# Refining a helical minibinder against a DeoR-type domain

The target was an HTH deoR-type domain-containing protein from a Flavobacteriia bacterium, possibly one domain of it: MYFLDKLNVLTQRLDAKYDVFKSKGRYLNERQKEIKEYLIINQPLKISDIAKRFENININTIKKDLQYMKKEQIIISVGKGKGTIYLIEKEK

The starting design was an 85-residue minibinder: GLSPLEELDLLGEEFIKEIEEVGPNLSPEIVQFVIVKVRNIVEAVKEAIEEDGISDKEARKIIKKVKRVLRSILEDLEEAAAAQQ

A model of the two together, with the target as the first chain:
Amino acid sequence: MYFLDKLNVLTQRLDAKYDVFKSKGRYLNERQKEIKEYLIINQPLKISDIAKRFENININTIKKDLQYMKKEQIIISVGKGKGTIYLIEKEK
Amino acid sequence: GLSPLEELDLLGEEFIKEIEEVGPNLSPEIVQFVIVKVRNIVEAVKEAIEEDGISDKEARKIIKKVKRVLRSILEDLEEAAAAQQ
Repeated sequence: MYFLDKLNVLTQRLDAKYDVFKSKGRYLNERQKEIKEYLIINQPLKISDIAKRFENININTIKKDLQYMKKEQIIISVGKGKGTIYLIEKEK
Repeated sequence: GLSPLEELDLLGEEFIKEIEEVGPNLSPEIVQFVIVKVRNIVEAVKEAIEEDGISDKEARKIIKKVKRVLRSILEDLEEAAAAQQ
């Protein structure tokens, strides 16, 4: 399970970076953090892949989360509509 | 010059080569998984560009962002390799 250990290290590093931003009170809520972590491990993902993973969350809420994360440059999207893919973008 | 799809292929190959060079302290399974991830990203981006008829100009903007995505993956792999000592 070496890869899961490496992903845990990646996750901790990204969380530490975002925790500095969150001390200013503006970054990701817990749901959005979960979506981010899922993208880090499993990118590239379509909206249907994300919706399948987060079945208990309304699809419109997931879309709003992704739009916010895109605006904040945490993710990028490529394409339009149902074929859109999402990737993690390095923070500036 | 190169089409955006050709640029994406070359970009992916460049990063795969670098990922292979990181590997002496990592299991072959981790290295292969990251290589497959890079290939999947490149192919998914190419498919999205083709499917939506994205112009060459917009595709090159996307390629800049994809390059940052791939660089982040490589940097995290390099850091993980250093931590395995």

The site centred on the target's strand residues Ile76, Val78, Ile85 and Leu87, flanked by Ile40, Ile41, Gln43 and Pro44, the loop around Lys80, and a charged C-terminal tail. Binder helices 2 and 3 lay across it. All structures and outcomes here were computed, and none was checked by experiment.

## Helix 3 and the target's tail

The first design combined D76S and E79Q and ranked far higher than the start. Neither acidic residue had made a steady contact, whereas Ser76 hydrogen-bonded to target Glu91 and Gln79 to target Lys92. Binder Ser72 also gained a bond to the Glu91 backbone, though helix 2 gave up some contacts. Removing negative charge near Glu91 plausibly helped. This became the working design.

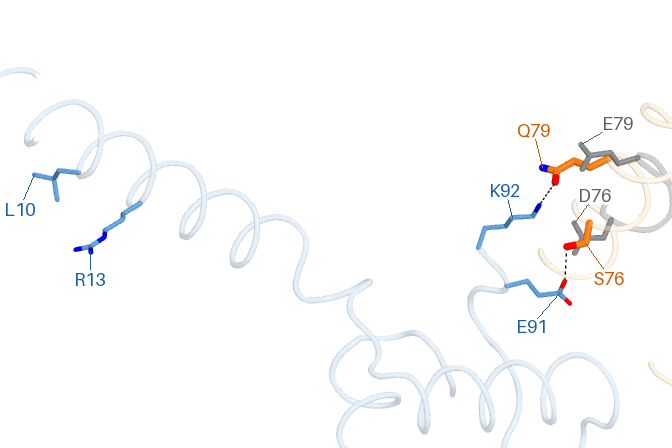
D76S and E79Q by target Glu91 and Lys92, with old side chains gray, new ones orange and target residues blue. In every panel, a dashed line is a polar contact in that particular model; some don't hold up in repeat predictions, and the text doesn't count them.

I62V with V69A was predicted to weaken binding greatly. In helix 3, Ile62 had rested on target Val78, and Val69 on target Ile76, Leu87 and Ile88. The model could not place this design reliably, perhaps because both smaller side chains left hydrophobic surface uncovered.

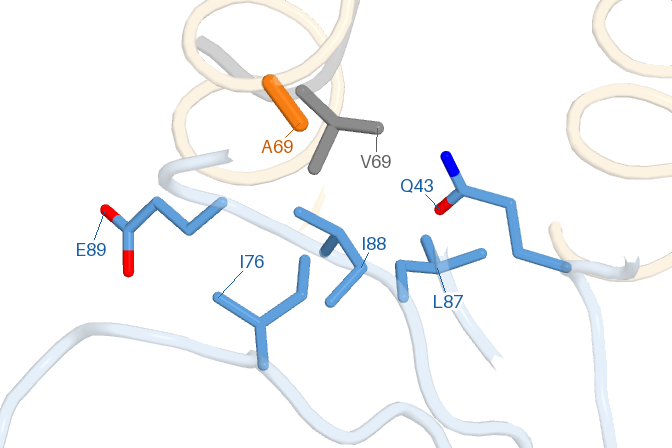
V69A, overlaid on the earlier pose, near target Ile76, Leu87 and Ile88.

Pairing A44L with S76D came out far behind in the prediction, with no dependable binding mode. Ala44 in helix 2 had fitted against target Pro44 and Ile85, where leucine may be too large. Aspartate also returned a negative charge to the vicinity of target Glu91.

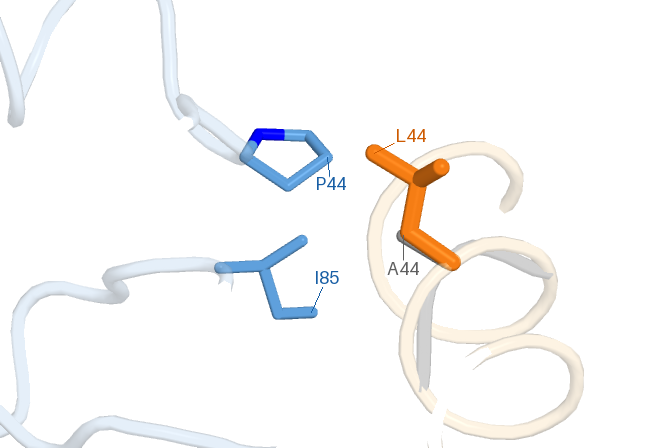
A44L, overlaid on the earlier pose, beside target Pro44 and Ile85.

The design carrying I62F and S72R underperformed badly in silico. Phe62 still touched target Val78, but Arg72 lay against target Lys90 instead of bonding to the Glu91 backbone. Exchanging that hydrogen bond for an encounter between positive side chains may have been costly.

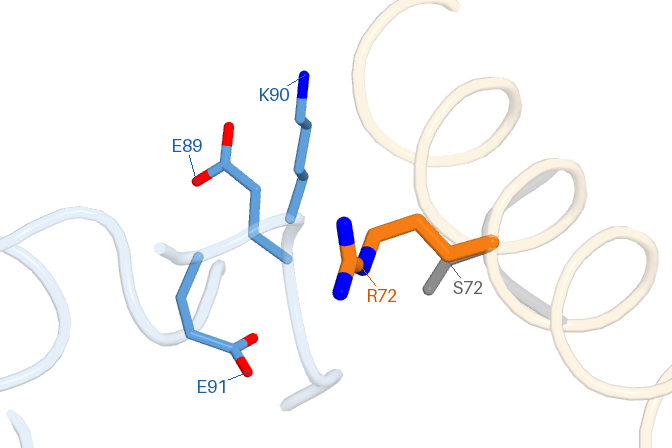
S72R near target Glu89, Lys90 and Glu91, with the old binder overlaid on the new pose.

## Packing along helices 2 and 3

With I41S and K65I, the design ranked far lower, and its placement was uncertain. Binder Ile41 had covered target Gln43 and Leu87, which small, polar serine would struggle to do. Lys65 had leaned on target Ile76, a contact that shorter, branched isoleucine might not reproduce.

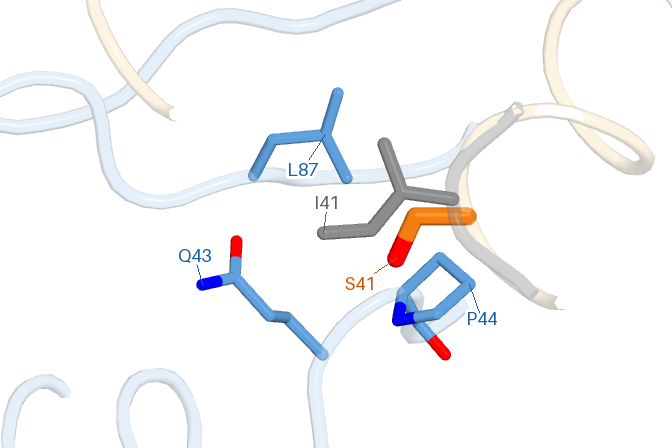
I41S, overlaid on the earlier pose, facing target Gln43, Pro44 and Leu87.

F33W plus I73L also fell far behind in the prediction. Trp33 kept phenylalanine's contact with target Ile41 and reached target Leu7, while position 73 remained peripheral. However, binder Asn40 lost target Pro44, Ser72 lost its bond to target Glu91, and Lys37 switched backbone partners. The added contacts apparently did not compensate.

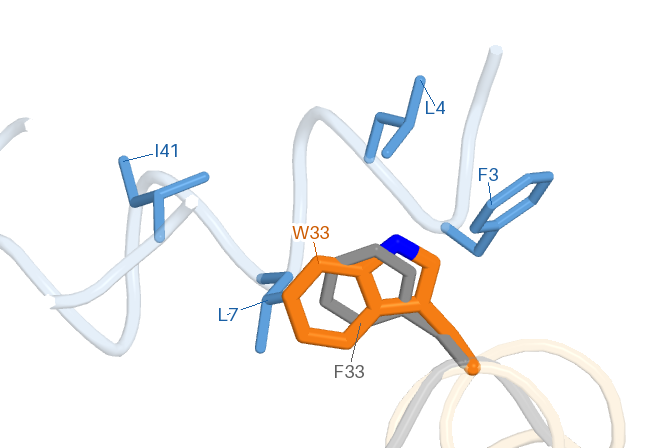
F33W near target Phe3, Leu7 and Ile41, with the old binder overlaid on the new pose.

A large loss of binding was predicted for V45A with I62V, and no clear pose emerged. Binder Val45 and Ile62 had both met target Val78, from helices 2 and 3 respectively. Trimming them together probably loosened the fit around it.

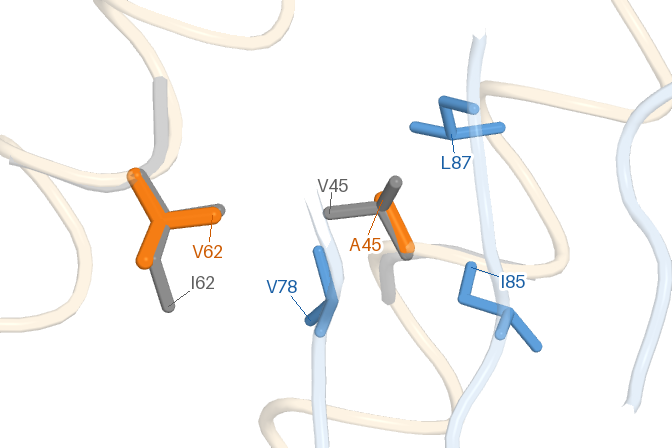
V45A and I62V, overlaid on the earlier pose, around target Val78, Ile85 and Leu87.

S72V and S76T together ranked much lower, without a trustworthy pose. Both serines had hydrogen-bonded to target Glu91. Valine lacks a hydroxyl, and although threonine keeps one, both replacements branch near the backbone, which tends to suit helices poorly.

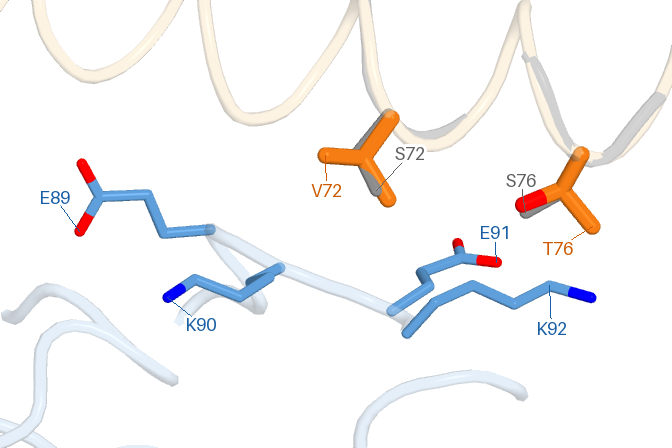
S72V and S76T, overlaid on the earlier pose, along target Glu89 to Lys92.

Combining K37L with S76T underperformed by a wide margin in silico and left the docking unresolved. Lys37 in helix 2 had touched target Gln43 and bonded to the backbone of target Ile40. A leucine side chain cannot donate that bond, though threonine may have contributed to the loss.

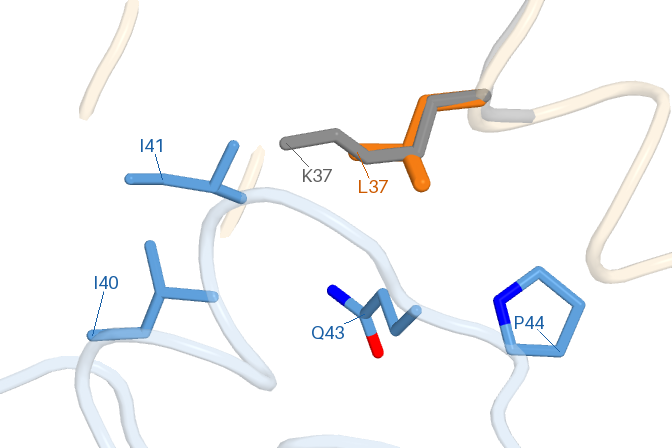
K37L, overlaid on the earlier pose, near target Ile40, Ile41 and Gln43.

## The target's strands and adjoining loops

A48V with V69H came out far behind in the prediction, again with no reliable placement. Ala48 in helix 2 had touched target Val78. Val69 had sat among target Ile76, Leu87 and Ile88, greasy surroundings that seem ill suited to histidine's larger, polar ring.

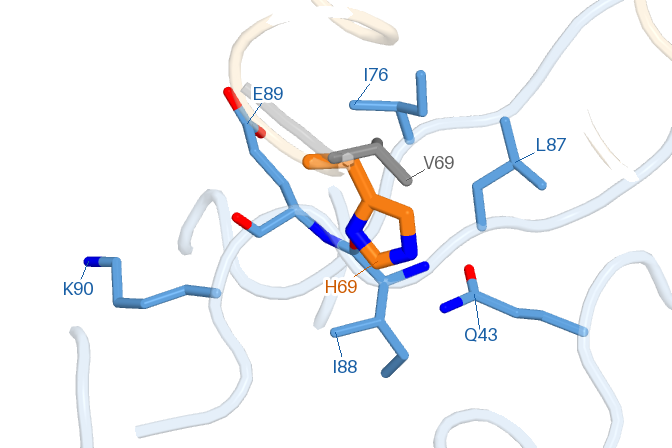
V69H, overlaid on the earlier pose, among target Ile76, Leu87 and Ile88.

Paired with K61E, A48V outperformed the working design in silico. Val48 kept the contact with target Val78 and extended to Ile85, which binder Ala44 no longer touched. Position 61 made no steady target contact as either residue. Fuller hydrophobic packing was a plausible cause, although a charge effect could not be excluded. The result also pointed to histidine as the previous design's problem. Both substitutions joined the working design.

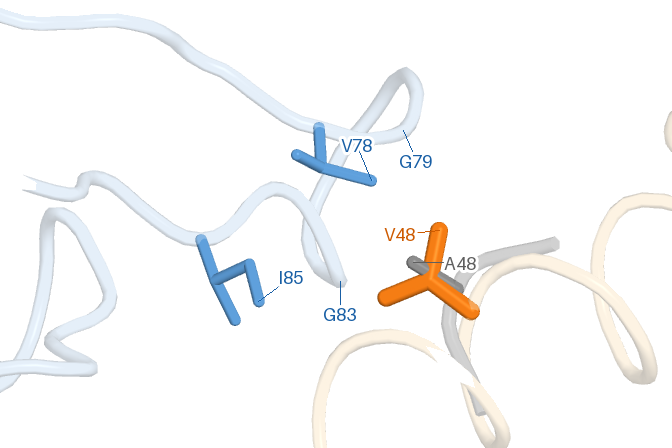
A48V beside target Val78, Gly79 and Ile85.

D52N and R68H were predicted to weaken binding sharply. Asp52 in helix 2 had hydrogen-bonded to the backbone of target Lys80, and Arg68 in helix 3 had formed a salt bridge with target Glu89. Asn52 and His68 only grazed those partners, suggesting that charge and reach mattered at these edges.

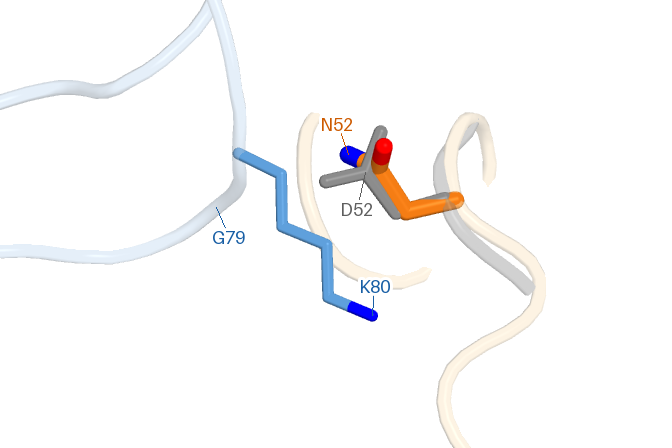
D52N next to target Gly79 and Lys80.

The design with I41Q and I73Y ranked far lower and could not be docked with confidence. Glutamine, like serine earlier, put a polar group where isoleucine had covered target Leu87. Ile73 had only brushed target Gln43 and Glu91, but tyrosine's bulk may have been awkward there.

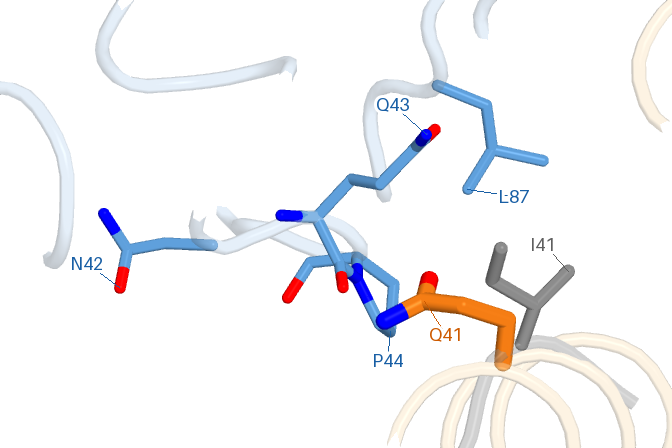
I41Q, overlaid on the earlier pose, facing target Gln43, Pro44 and Leu87.

V45L with R68K underperformed heavily in silico, with an uncertain pose. Val45 by then made only glancing contact with target Val78, Ile85 and Leu87, yet leucine may not have fitted that space. Lysine kept the positive charge but perhaps could not match arginine's geometry against target Glu89.

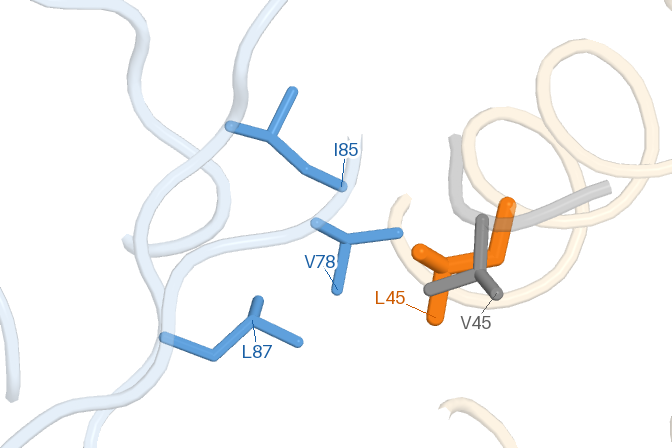
V45L, overlaid on the earlier pose, near target Val78, Ile85 and Leu87.

## The flanks of the interface

I16V and K37Q left the design far behind in the prediction. Position 16, in helix 1, had no steady target contact before or after. Gln37 bonded to the backbones of target Ile40 and Ile41 and still touched Gln43, while binder Asn40 lost target Pro44. These contacts did not explain so large a drop.

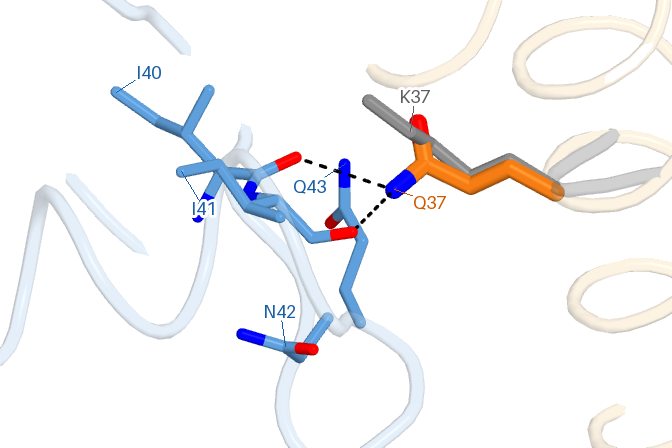
K37Q near target Ile40, Ile41 and Gln43.

N40W together with S76A ranked far lower and yielded no convincing complex. Tryptophan may have crowded target Pro44, where the binder's compact Asn40 had rested. Alanine removed the hydroxyl that had bonded to target Glu91.

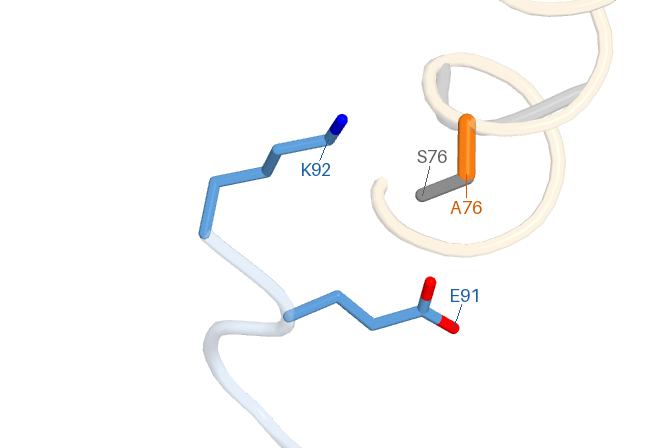
S76A, overlaid on the earlier pose, near target Glu91 and Lys92.

For F33L with K37A, much weaker binding was predicted, and the pose was in doubt. Leucine replaced the aromatic ring lying on target Ile41, while alanine could not reach the backbone of target Ile40. Together they probably loosened this end of helix 2.

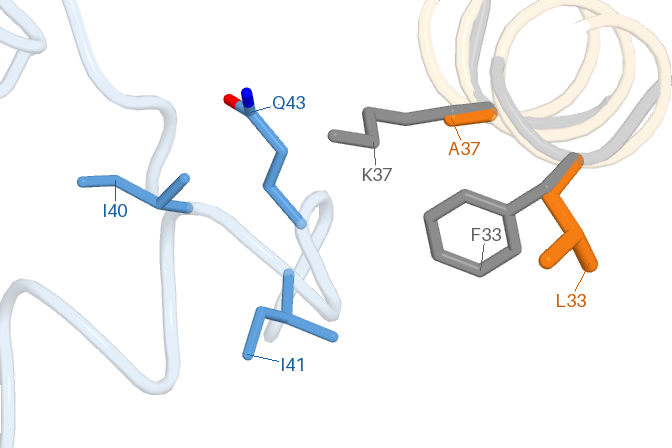
K37A and F33L, overlaid on the earlier pose, near target Ile40, Ile41 and Gln43.

R68N with S76Q ranked much lower as well. Asn68 hydrogen-bonded to target Glu89 and Gln76 to target Glu91, but the salt bridge was gone. Binder Phe33, Lys37 and Asn40 also lost packing contacts, suggesting a shift felt across the interface.

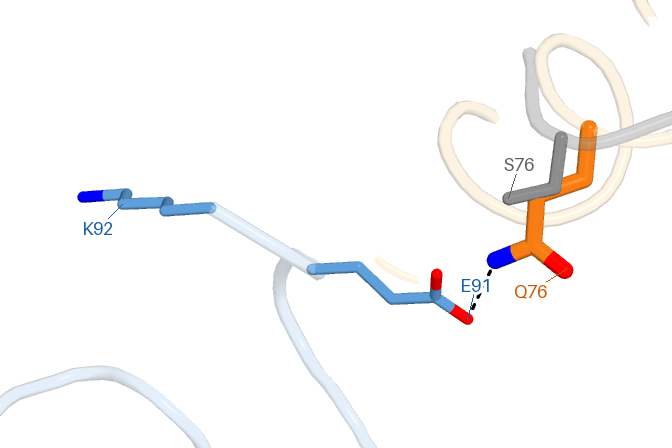
S76Q beside target Glu91 and Lys92.

## What the target wants

The best design carried A48V, K61E, D76S and E79Q, ranked far above the start, and had a confidently predicted interface: GLSPLEELDLLGEEFIKEIEEVGPNLSPEIVQFVIVKVRNIVEAVKEVIEEDGISDKEAREIIKKVKRVLRSILESLEQAAAAQQ

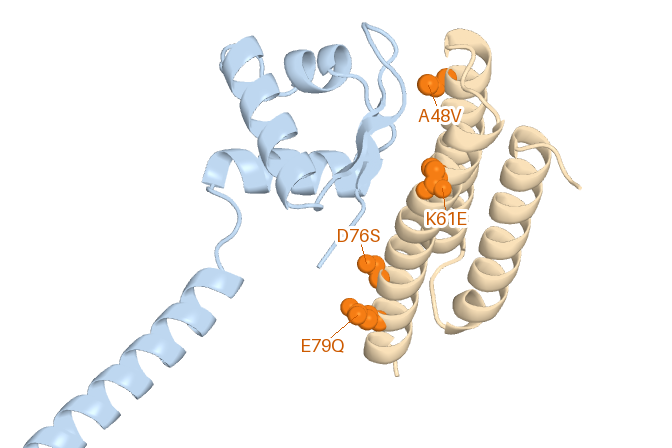
The final complex, with the target pale blue, the binder pale orange and side chains differing from the start as orange spheres.

Because substitutions came in pairs, preferences at single positions remain inferences. At the centre, the predictions favored medium-sized aliphatic side chains: binder Ile41 on target Leu87, Val48 and Ile62 on target Val78, and Val69 on target Ile76, Leu87 and Ile88. Compact Asn40 and Ala44 suited target Pro44, and Phe33 covered target Ile41.

Around that core, they favored polar partners: binder Lys37 and Asp52 for the target backbone at Ile40 and Lys80, Arg68 for target Glu89, small Ser72 and Ser76 for target Glu91, and Gln79 for target Lys92. They disfavored designs that shrank the core or made it polar, added bulk near target Pro44, gave up the salt bridge, or placed an acid opposite target Glu91.